# Tuning a nanobody against a Nostoc CAP domain

The starting design is a nanobody modelled against a CAP domain-containing protein from Nostoc. All structures and outcomes here come from computer prediction, not laboratory measurement.

Target sequence: MIKRTIYGVALGTIVLSSGAIATPVTNSTFTPVSSSISSDAFKIAASSINTTALEQSVFNQINSYRTSQRLPALTRNSAIDNQARIHSQNMASGKVPFGHTGFSQRIQAIGISYTSAGENVAYNQGSTDPATTAVQGWLKSPGHLANIRGNFNKTGIGVASNSAGKVYFTQIFLR

Starting nanobody: EVQLVESGGGLVQAGGSLRLSCVASGITIRNRYMAWYRQPPGNERDWVATINGDFTVYADSVKGRFTVSRDNAKNTLYLQMNSLEPEDTATYYCWDLFEDIWGQGTLVTVSS

This is the structural model for those sequences.
Amino acid sequence: MIKRTIYGVALGTIVLSSGAIATPVTNSTFTPVSSSISSDAFKIAASSINTTALEQSVFNQINSYRTSQRLPALTRNSAIDNQARIHSQNMASGKVPFGHTGFSQRIQAIGISYTSAGENVAYNQGSTDPATTAVQGWLKSPGHLANIRGNFNKTGIGVASNSAGKVYFTQIFLR
Amino acid sequence: EVQLVESGGGLVQAGGSLRLSCVASGITIRNRYMAWYRQPPGNERDWVATINGDFTVYADSVKGRFTVSRDNAKNTLYLQMNSLEPEDTATYYCWDLFEDIWGQGTLVTVSS
Repeated sequence: MIKRTIYGVALGTIVLSSGAIATPVTNSTFTPVSSSISSDAFKIAASSINTTALEQSVFNQINSYRTSQRLPALTRNSAIDNQARIHSQNMASGKVPFGHTGFSQRIQAIGISYTSAGENVAYNQGSTDPATTAVQGWLKSPGHLANIRGNFNKTGIGVASNSAGKVYFTQIFLR
Repeated sequence: EVQLVESGGGLVQAGGSLRLSCVASGITIRNRYMAWYRQPPGNERDWVATINGDFTVYADSVKGRFTVSRDNAKNTLYLQMNSLEPEDTATYYCWDLFEDIWGQGTLVTVSS
């Protein structure tokens, strides 16, 4: 019956899922009135998705996990962030499918010498904490966990959302 | 053109062994991020094992029984499968992250 055991994570297998909606916390933010919803109420709701804060949250949670496992912390790199954001934007807009298409082009565009590279992607919708939902999905997936535990030293994170409220995450790892 | 071609599947009795091969062309597999997946009949594709540089990692269901390796001179990825169980029956695929490309698969049938 429930086919989505892994929320919005993919490592060579396309598993599409929504984020878990534990509580209607967004319902406590405001209750829109259908015929009288002002443009200001809509603008406030749209501005509540802070992709920069979500990127920082993913980075902090991944390094917290690595430190708890006695693994070296990853260094965040802005060139990697940029390519991760572009990929998340392309998935969110539907320009590319959810997954890893174009990974070699992303790595080439980053322009950093490397000996190994990896990528985790996720999306969710309707989550009160989209970054934690994505990270927990990756941590419960052995293939994605292997990237998080991997022998990398640099990372970047990109987050994008679309008008349907889907939030897409890309994390790229380099050594 | 980049291609991955799996081979080595077949019918084997429970407890037996098989070695699958994935021959790559159009890319050099040295140090690449590659994986094995399997799709049981009528089910979704499941992750089996990953190799990235020197690191390998396995799904819990195959740990201790399966080993992934590569031969850079032959440009070939291997999956050694020991102590096979009927639940291992599936089409096995190799996959390359960089090109996001799959092989056509090789069928493994484990009889009880």

Numbering runs sequentially along each chain, without an antibody scheme. In the binder's CDR3 loop, W95, L97, F98 and D100 gather around target H100 and F103. CDR1's Y33 reaches target L11, G118 and N147, and CDR2's V57 meets target A146. From the framework, Y37 hydrogen-bonds to the backbone of target L11, while W47 rests on target P142 and G143.

## Round 1: R32F and F98L

Binder R32, in CDR1, has no steady partner. F98, in CDR3, touches target F103, S104, I107, Y114 and A117. What happens when position 32 gains a ring and position 98 loses one?

Prediction: The pair is superior by the score and becomes the running best. F32 lies against target Y114, T115 and S116, while L98 keeps target F103 and a backbone hydrogen bond with S104. The pose shifts: binder N31 gains a backbone hydrogen bond to target S116, and binder Y33 switches its hydrogen bond from target N147 to G143. The new aromatic packing plausibly helps, but this round cannot divide the credit.

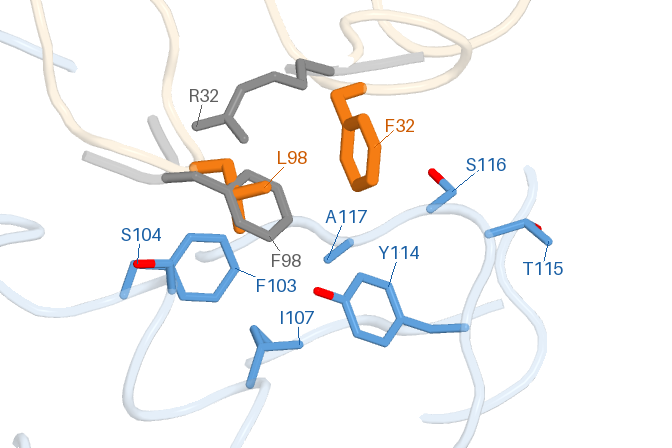
R32F and F98L near target F103, S104, Y114 and S116, with old side chains gray, new ones orange and target residues blue. Only one of the repeated predictions is pictured each time, with dashes for its possible hydrogen bonds; some don't hold up in repeat predictions, and the text doesn't count them.

## Round 2: L97M

In CDR3, L97 sits against target H100, F103 and G118. How does an unbranched methionine compare?

Prediction: L97M is predicted to stabilize the complex and joins the running best. M97 retains target F103 and G118 and trades H100 for E119. Its longer, more flexible chain may follow this surface more closely.

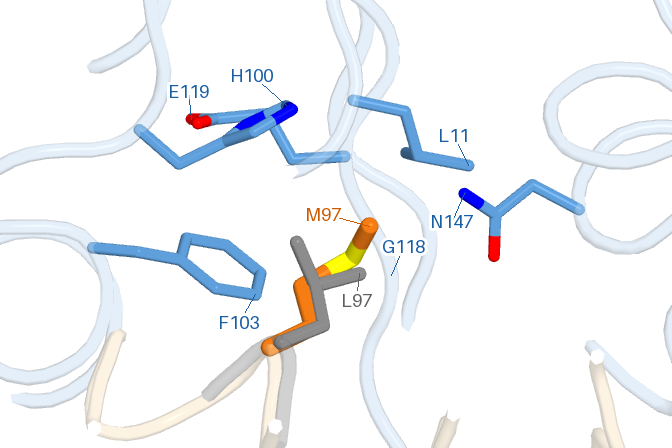
L97M among target H100, F103, G118 and E119.

## Round 3: Y33Q

CDR1's Y33 contacts target L11, G143 and N147, hydrogen-bonding to the G143 backbone. What does glutamine do here?

Prediction: The variant is far less likely to bind, by the model, and is dropped. Q33 hydrogen-bonds to target N147, but the ring's packing is gone and the pose shifts. New CDR2 contacts with target A146 and F152 apparently cannot offset this, or the hydrogen bonds lost by binder N31 and N52.

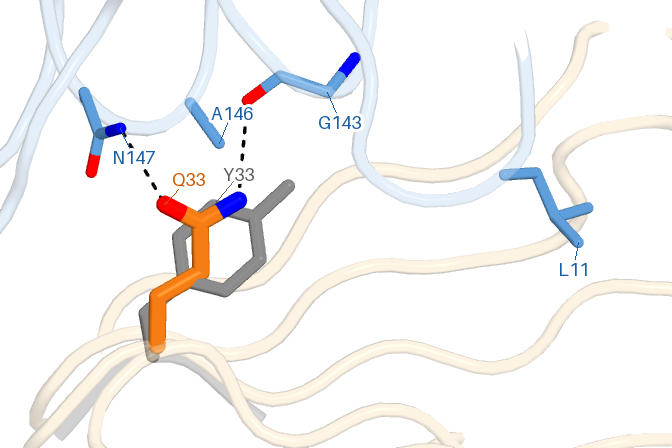
Y33Q beside target L11, G143, A146 and N147.

## Round 4: N31S

N31, in CDR1, makes a backbone hydrogen bond to target S116. Does shortening its side chain to serine matter?

Prediction: By the score, N31S is far inferior, so asparagine stays. S31 only grazes target T115 and S116. Asparagine may help shape the loop so that its backbone can reach the target.

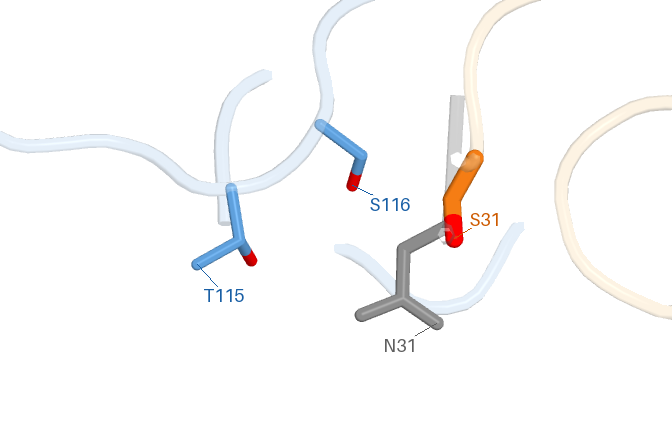
N31S next to target T115 and S116.

## Round 5: L98F

Binder L98 touches target F103 and S104. What follows from restoring the original phenylalanine, with F32 and M97 now present?

Prediction: The reversal is predicted to destabilize the complex, and leucine is retained. F98 adds contacts with target I107 and Y114, yet binder N31 loses its bond to target S116. The larger ring may nudge CDR1 out of place, so extra local packing need not help overall.

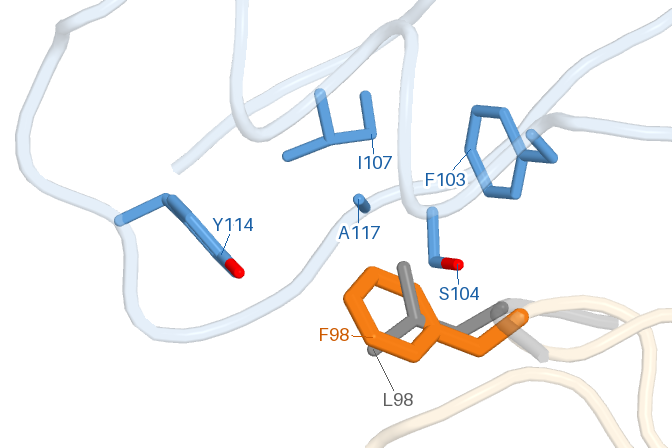
L98F with target F103, S104, I107 and Y114.

## Round 6: Y33I and F55I

Binder Y33 spans target L11, G143 and N147, while CDR2's F55 covers target A146 and R149. How do two isoleucines fare in place of these rings?

Prediction: Binding is much less likely, by the model, and neither mutation is kept. The variant cannot be placed reliably, so its contacts are unknown. Isoleucine is hydrophobic but lacks a broad, flat face, which could matter at either site.

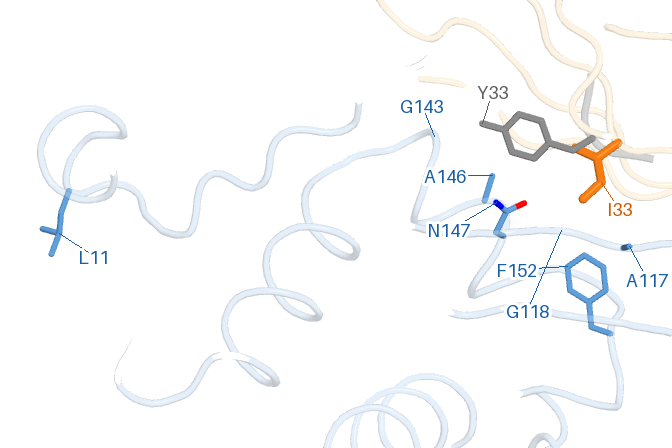
Y33I amid target L11, G118, G143 and N147.

## Round 7: N52S and L98F

CDR2's N52 hydrogen-bonds to target N147 and the backbone of A146. Binder L98 meets target F103 and S104. What does pairing serine with phenylalanine do?

Prediction: This combination is inferior by the score and is set aside. S52 merely brushes target N147 and F152, without either hydrogen bond. F98 again reaches target I107 and Y114, and binder N31 again loses its bond. Since L98F alone is also inferior, serine's share is unclear.

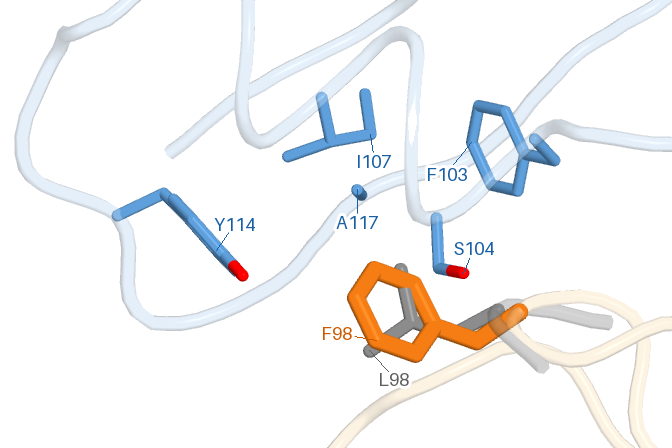
L98F beside target F103, S104, I107 and Y114.

## Round 8: Y33I and V57Y

Binder Y33 rests on target L11, G143 and N147, and CDR2's V57 on target P142. What if one site gives up a tyrosine and the other receives one?

Prediction: The exchange is predicted to destabilize the complex greatly, and the running best stands. No dependable pose emerges. Losing Y33 is a plausible cause given round 3, though V57Y may contribute.

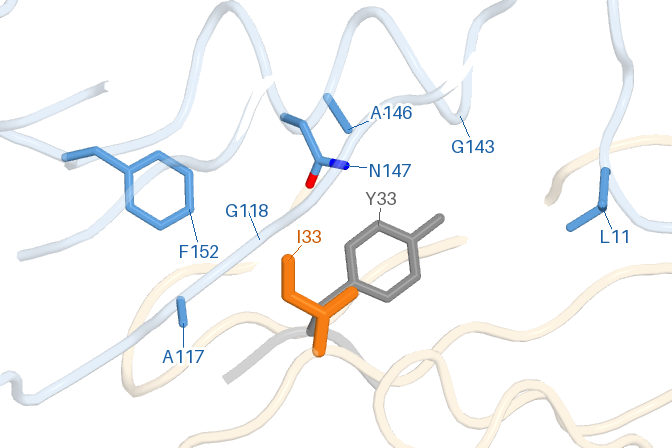
Y33I near target L11, G143, A146 and N147.

## Round 9: F32H

Binder F32 lies on target Y114 and S116. How does histidine's ring serve there?

Prediction: F32H is far inferior by the score and is discarded. Its placement is too uncertain to read contacts from. Histidine is smaller and more polar, suggesting that this patch favors a sizeable hydrophobic ring.

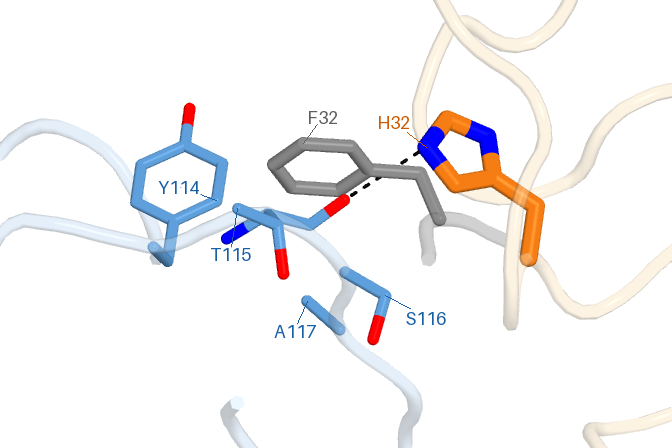
F32H against target Y114, T115, S116 and A117.

## Round 10: N52Y

Binder N52 hydrogen-bonds to A146 and N147 on a target helix. What changes with tyrosine, which can both pack and hydrogen-bond?

Prediction: The model finds the variant far less likely to bind, so N52 remains. There is no trustworthy pose. A bulky ring probably cannot reproduce the short-range bonds of a compact amide.

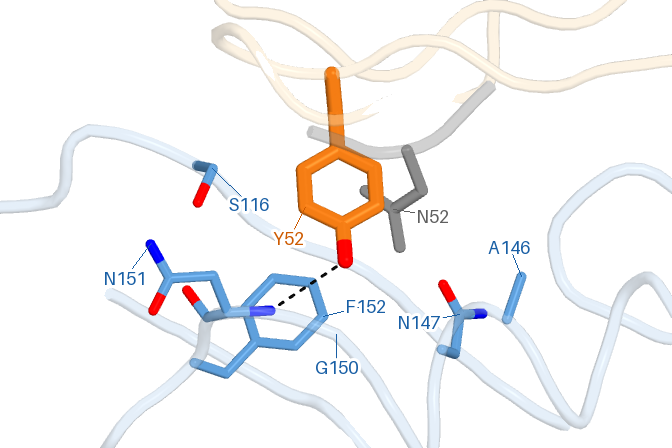
N52Y near target A146, N147, G150 and F152.

## Round 11: F32L and L98G

Binder F32 contacts target Y114 and S116, and binder L98 contacts target F103 and S104. What comes of trimming both?

Prediction: Together they are predicted to destabilize the complex and are not adopted. L32 finds no steady partner, while G98 loses the packing but still hydrogen-bonds to target S104 through its backbone. The pose shifts, binder N31 loses its bond, and binder Y33 bonds to target N147 instead of G143. Reduced packing at either site could be responsible.

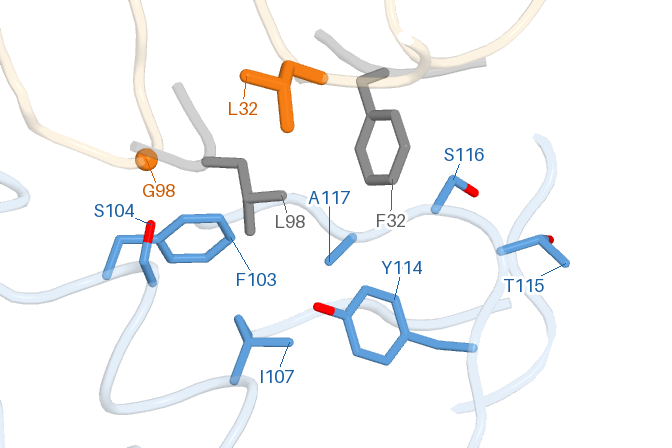
F32L and L98G with target F103, S104, Y114 and S116.

## Round 12: F32G and L98F

Again, binder F32 starts on target Y114 and S116, and binder L98 on target F103 and S104. What if the ring returns to 98 and glycine takes 32?

Prediction: The result is far inferior by the score, leaving the running best unchanged. G32 makes no lasting contact, and F98 touches target F103, S104 and Y114. The pose shifts, with binder N31 and Y33 changing as in round 11. A ring at 98 seems no substitute for one at 32, and glycine may also loosen CDR1.

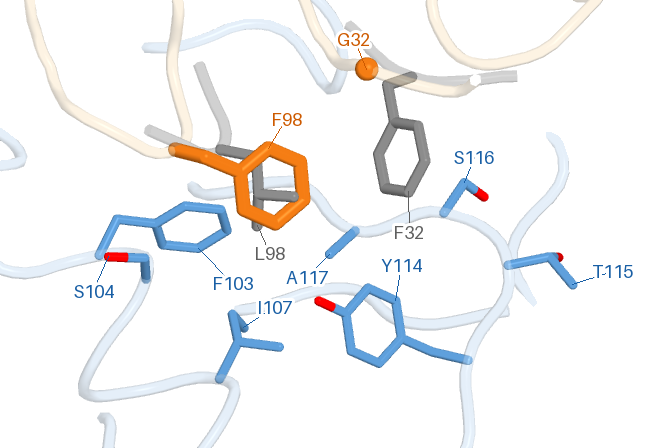
F32G and L98F by target F103, S104, Y114 and S116.

## Round 13: F32L and F55N

Binder F32 covers target Y114 and S116, and binder F55 covers target A146 and R149. How do leucine and polar asparagine compare?

Prediction: By the model, this variant is much less likely to bind, and it is dropped. No reliable pose is found. The setback exceeds that of round 11, which shares F32L, hinting that F55 matters without isolating it.

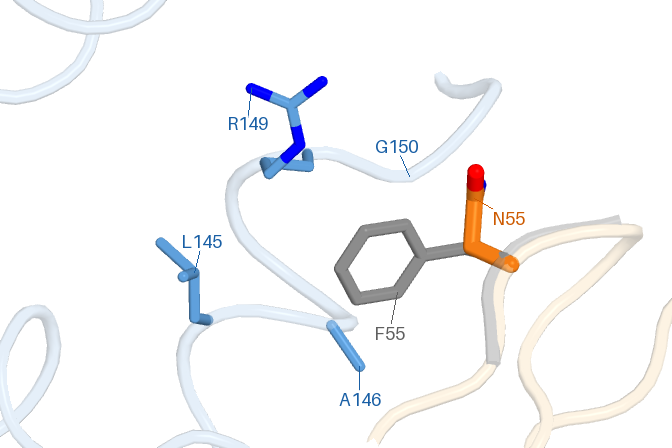
F55N, with the variant laid onto the earlier design's pose, near target L145, A146, R149 and G150.

## Round 14: Y33S

Binder Y33 packs against target L11, G143 and N147 and bonds to the G143 backbone. What happens with serine, which also carries a hydroxyl?

Prediction: Y33S is predicted to destabilize the complex severely, so tyrosine stays. The binder's position is unresolved. As with glutamine, the likely shortfall is the ring's reach and packing surface.

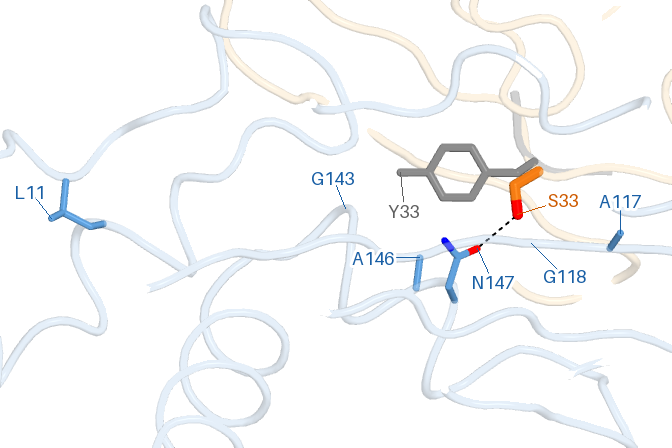
Y33S among target L11, G118, G143 and N147.

## Round 15: M97I and L98A

In CDR3, M97 touches target F103, G118 and E119, and L98 touches target F103 and S104. What is the effect of branching one and shortening the other?

Prediction: The score rates the pair far inferior, and neither is carried forward. No credible pose shows the new contacts. Both mutations could disturb packing around target F103, but their effects cannot be separated.

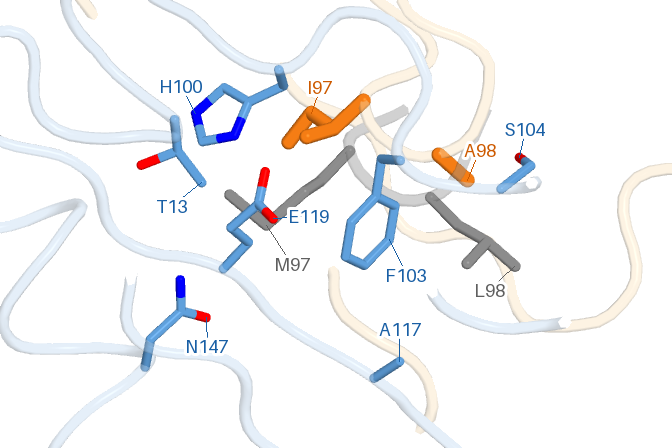
M97I and L98A around target F103, S104 and E119.

## Round 16: T50L and E99N

CDR2's T50 lightly touches target G143 and A146, while CDR3's E99 hydrogen-bonds to target S104. What do a larger hydrophobic residue and a shorter, neutral one bring?

Prediction: Binding becomes far less likely, by the model, and both mutations are rejected. With no secure pose, contacts cannot explain why. Leucine might crowd the target helix, or asparagine might fall short of target S104.

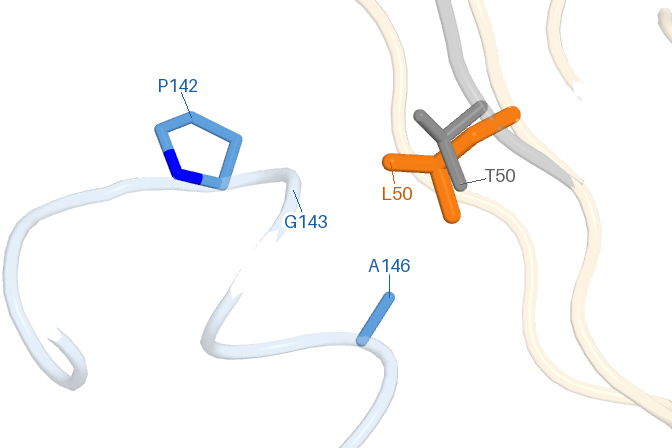
T50L beside target P142, G143 and A146.

## What this target wants from a binder

The overall best design comes from round 2 and carries R32F, L97M and F98L. It is far superior to the start by the score, and its predicted interface is moderately confident.

Final nanobody: EVQLVESGGGLVQAGGSLRLSCVASGITIRNFYMAWYRQPPGNERDWVATINGDFTVYADSVKGRFTVSRDNAKNTLYLQMNSLEPEDTATYYCWDMLEDIWGQGTLVTVSS

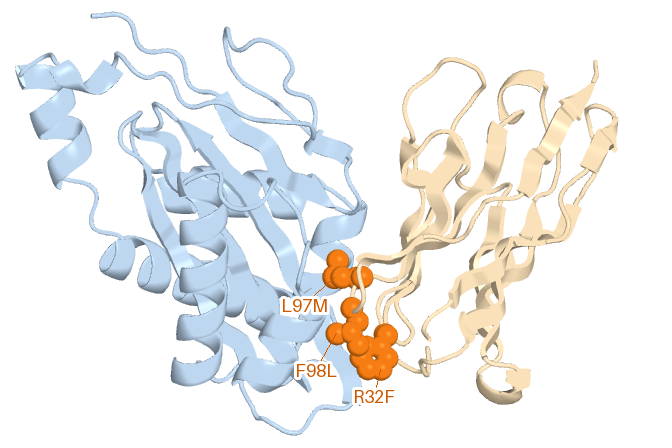
The whole final complex, with the target pale blue, the binder pale orange and the side chains that differ from the start as orange spheres.

In CDR1, the predictions favor phenylalanine at 32 against target Y114 and S116, tyrosine at 33 spanning target L11, G143 and N147, and asparagine at 31, with its backbone bonded to target S116.

In CDR3, they favor aliphatic side chains around target F103: flexible methionine at 97 and medium-sized leucine at 98. In CDR2, they favor a compact amide at 52 for target A146 and N147. Support for binder T50, F55, V57 and E99 is less direct, since each changes only in a pair. Binder Y37, W47, W95, D100 and W102 also contact the target but are untested.

The predictions argue against replacing the rings at binder positions 32 and 33 with smaller side chains, shortening 31, adding bulk at 52, or restoring phenylalanine at 98, even though it touches more of the target.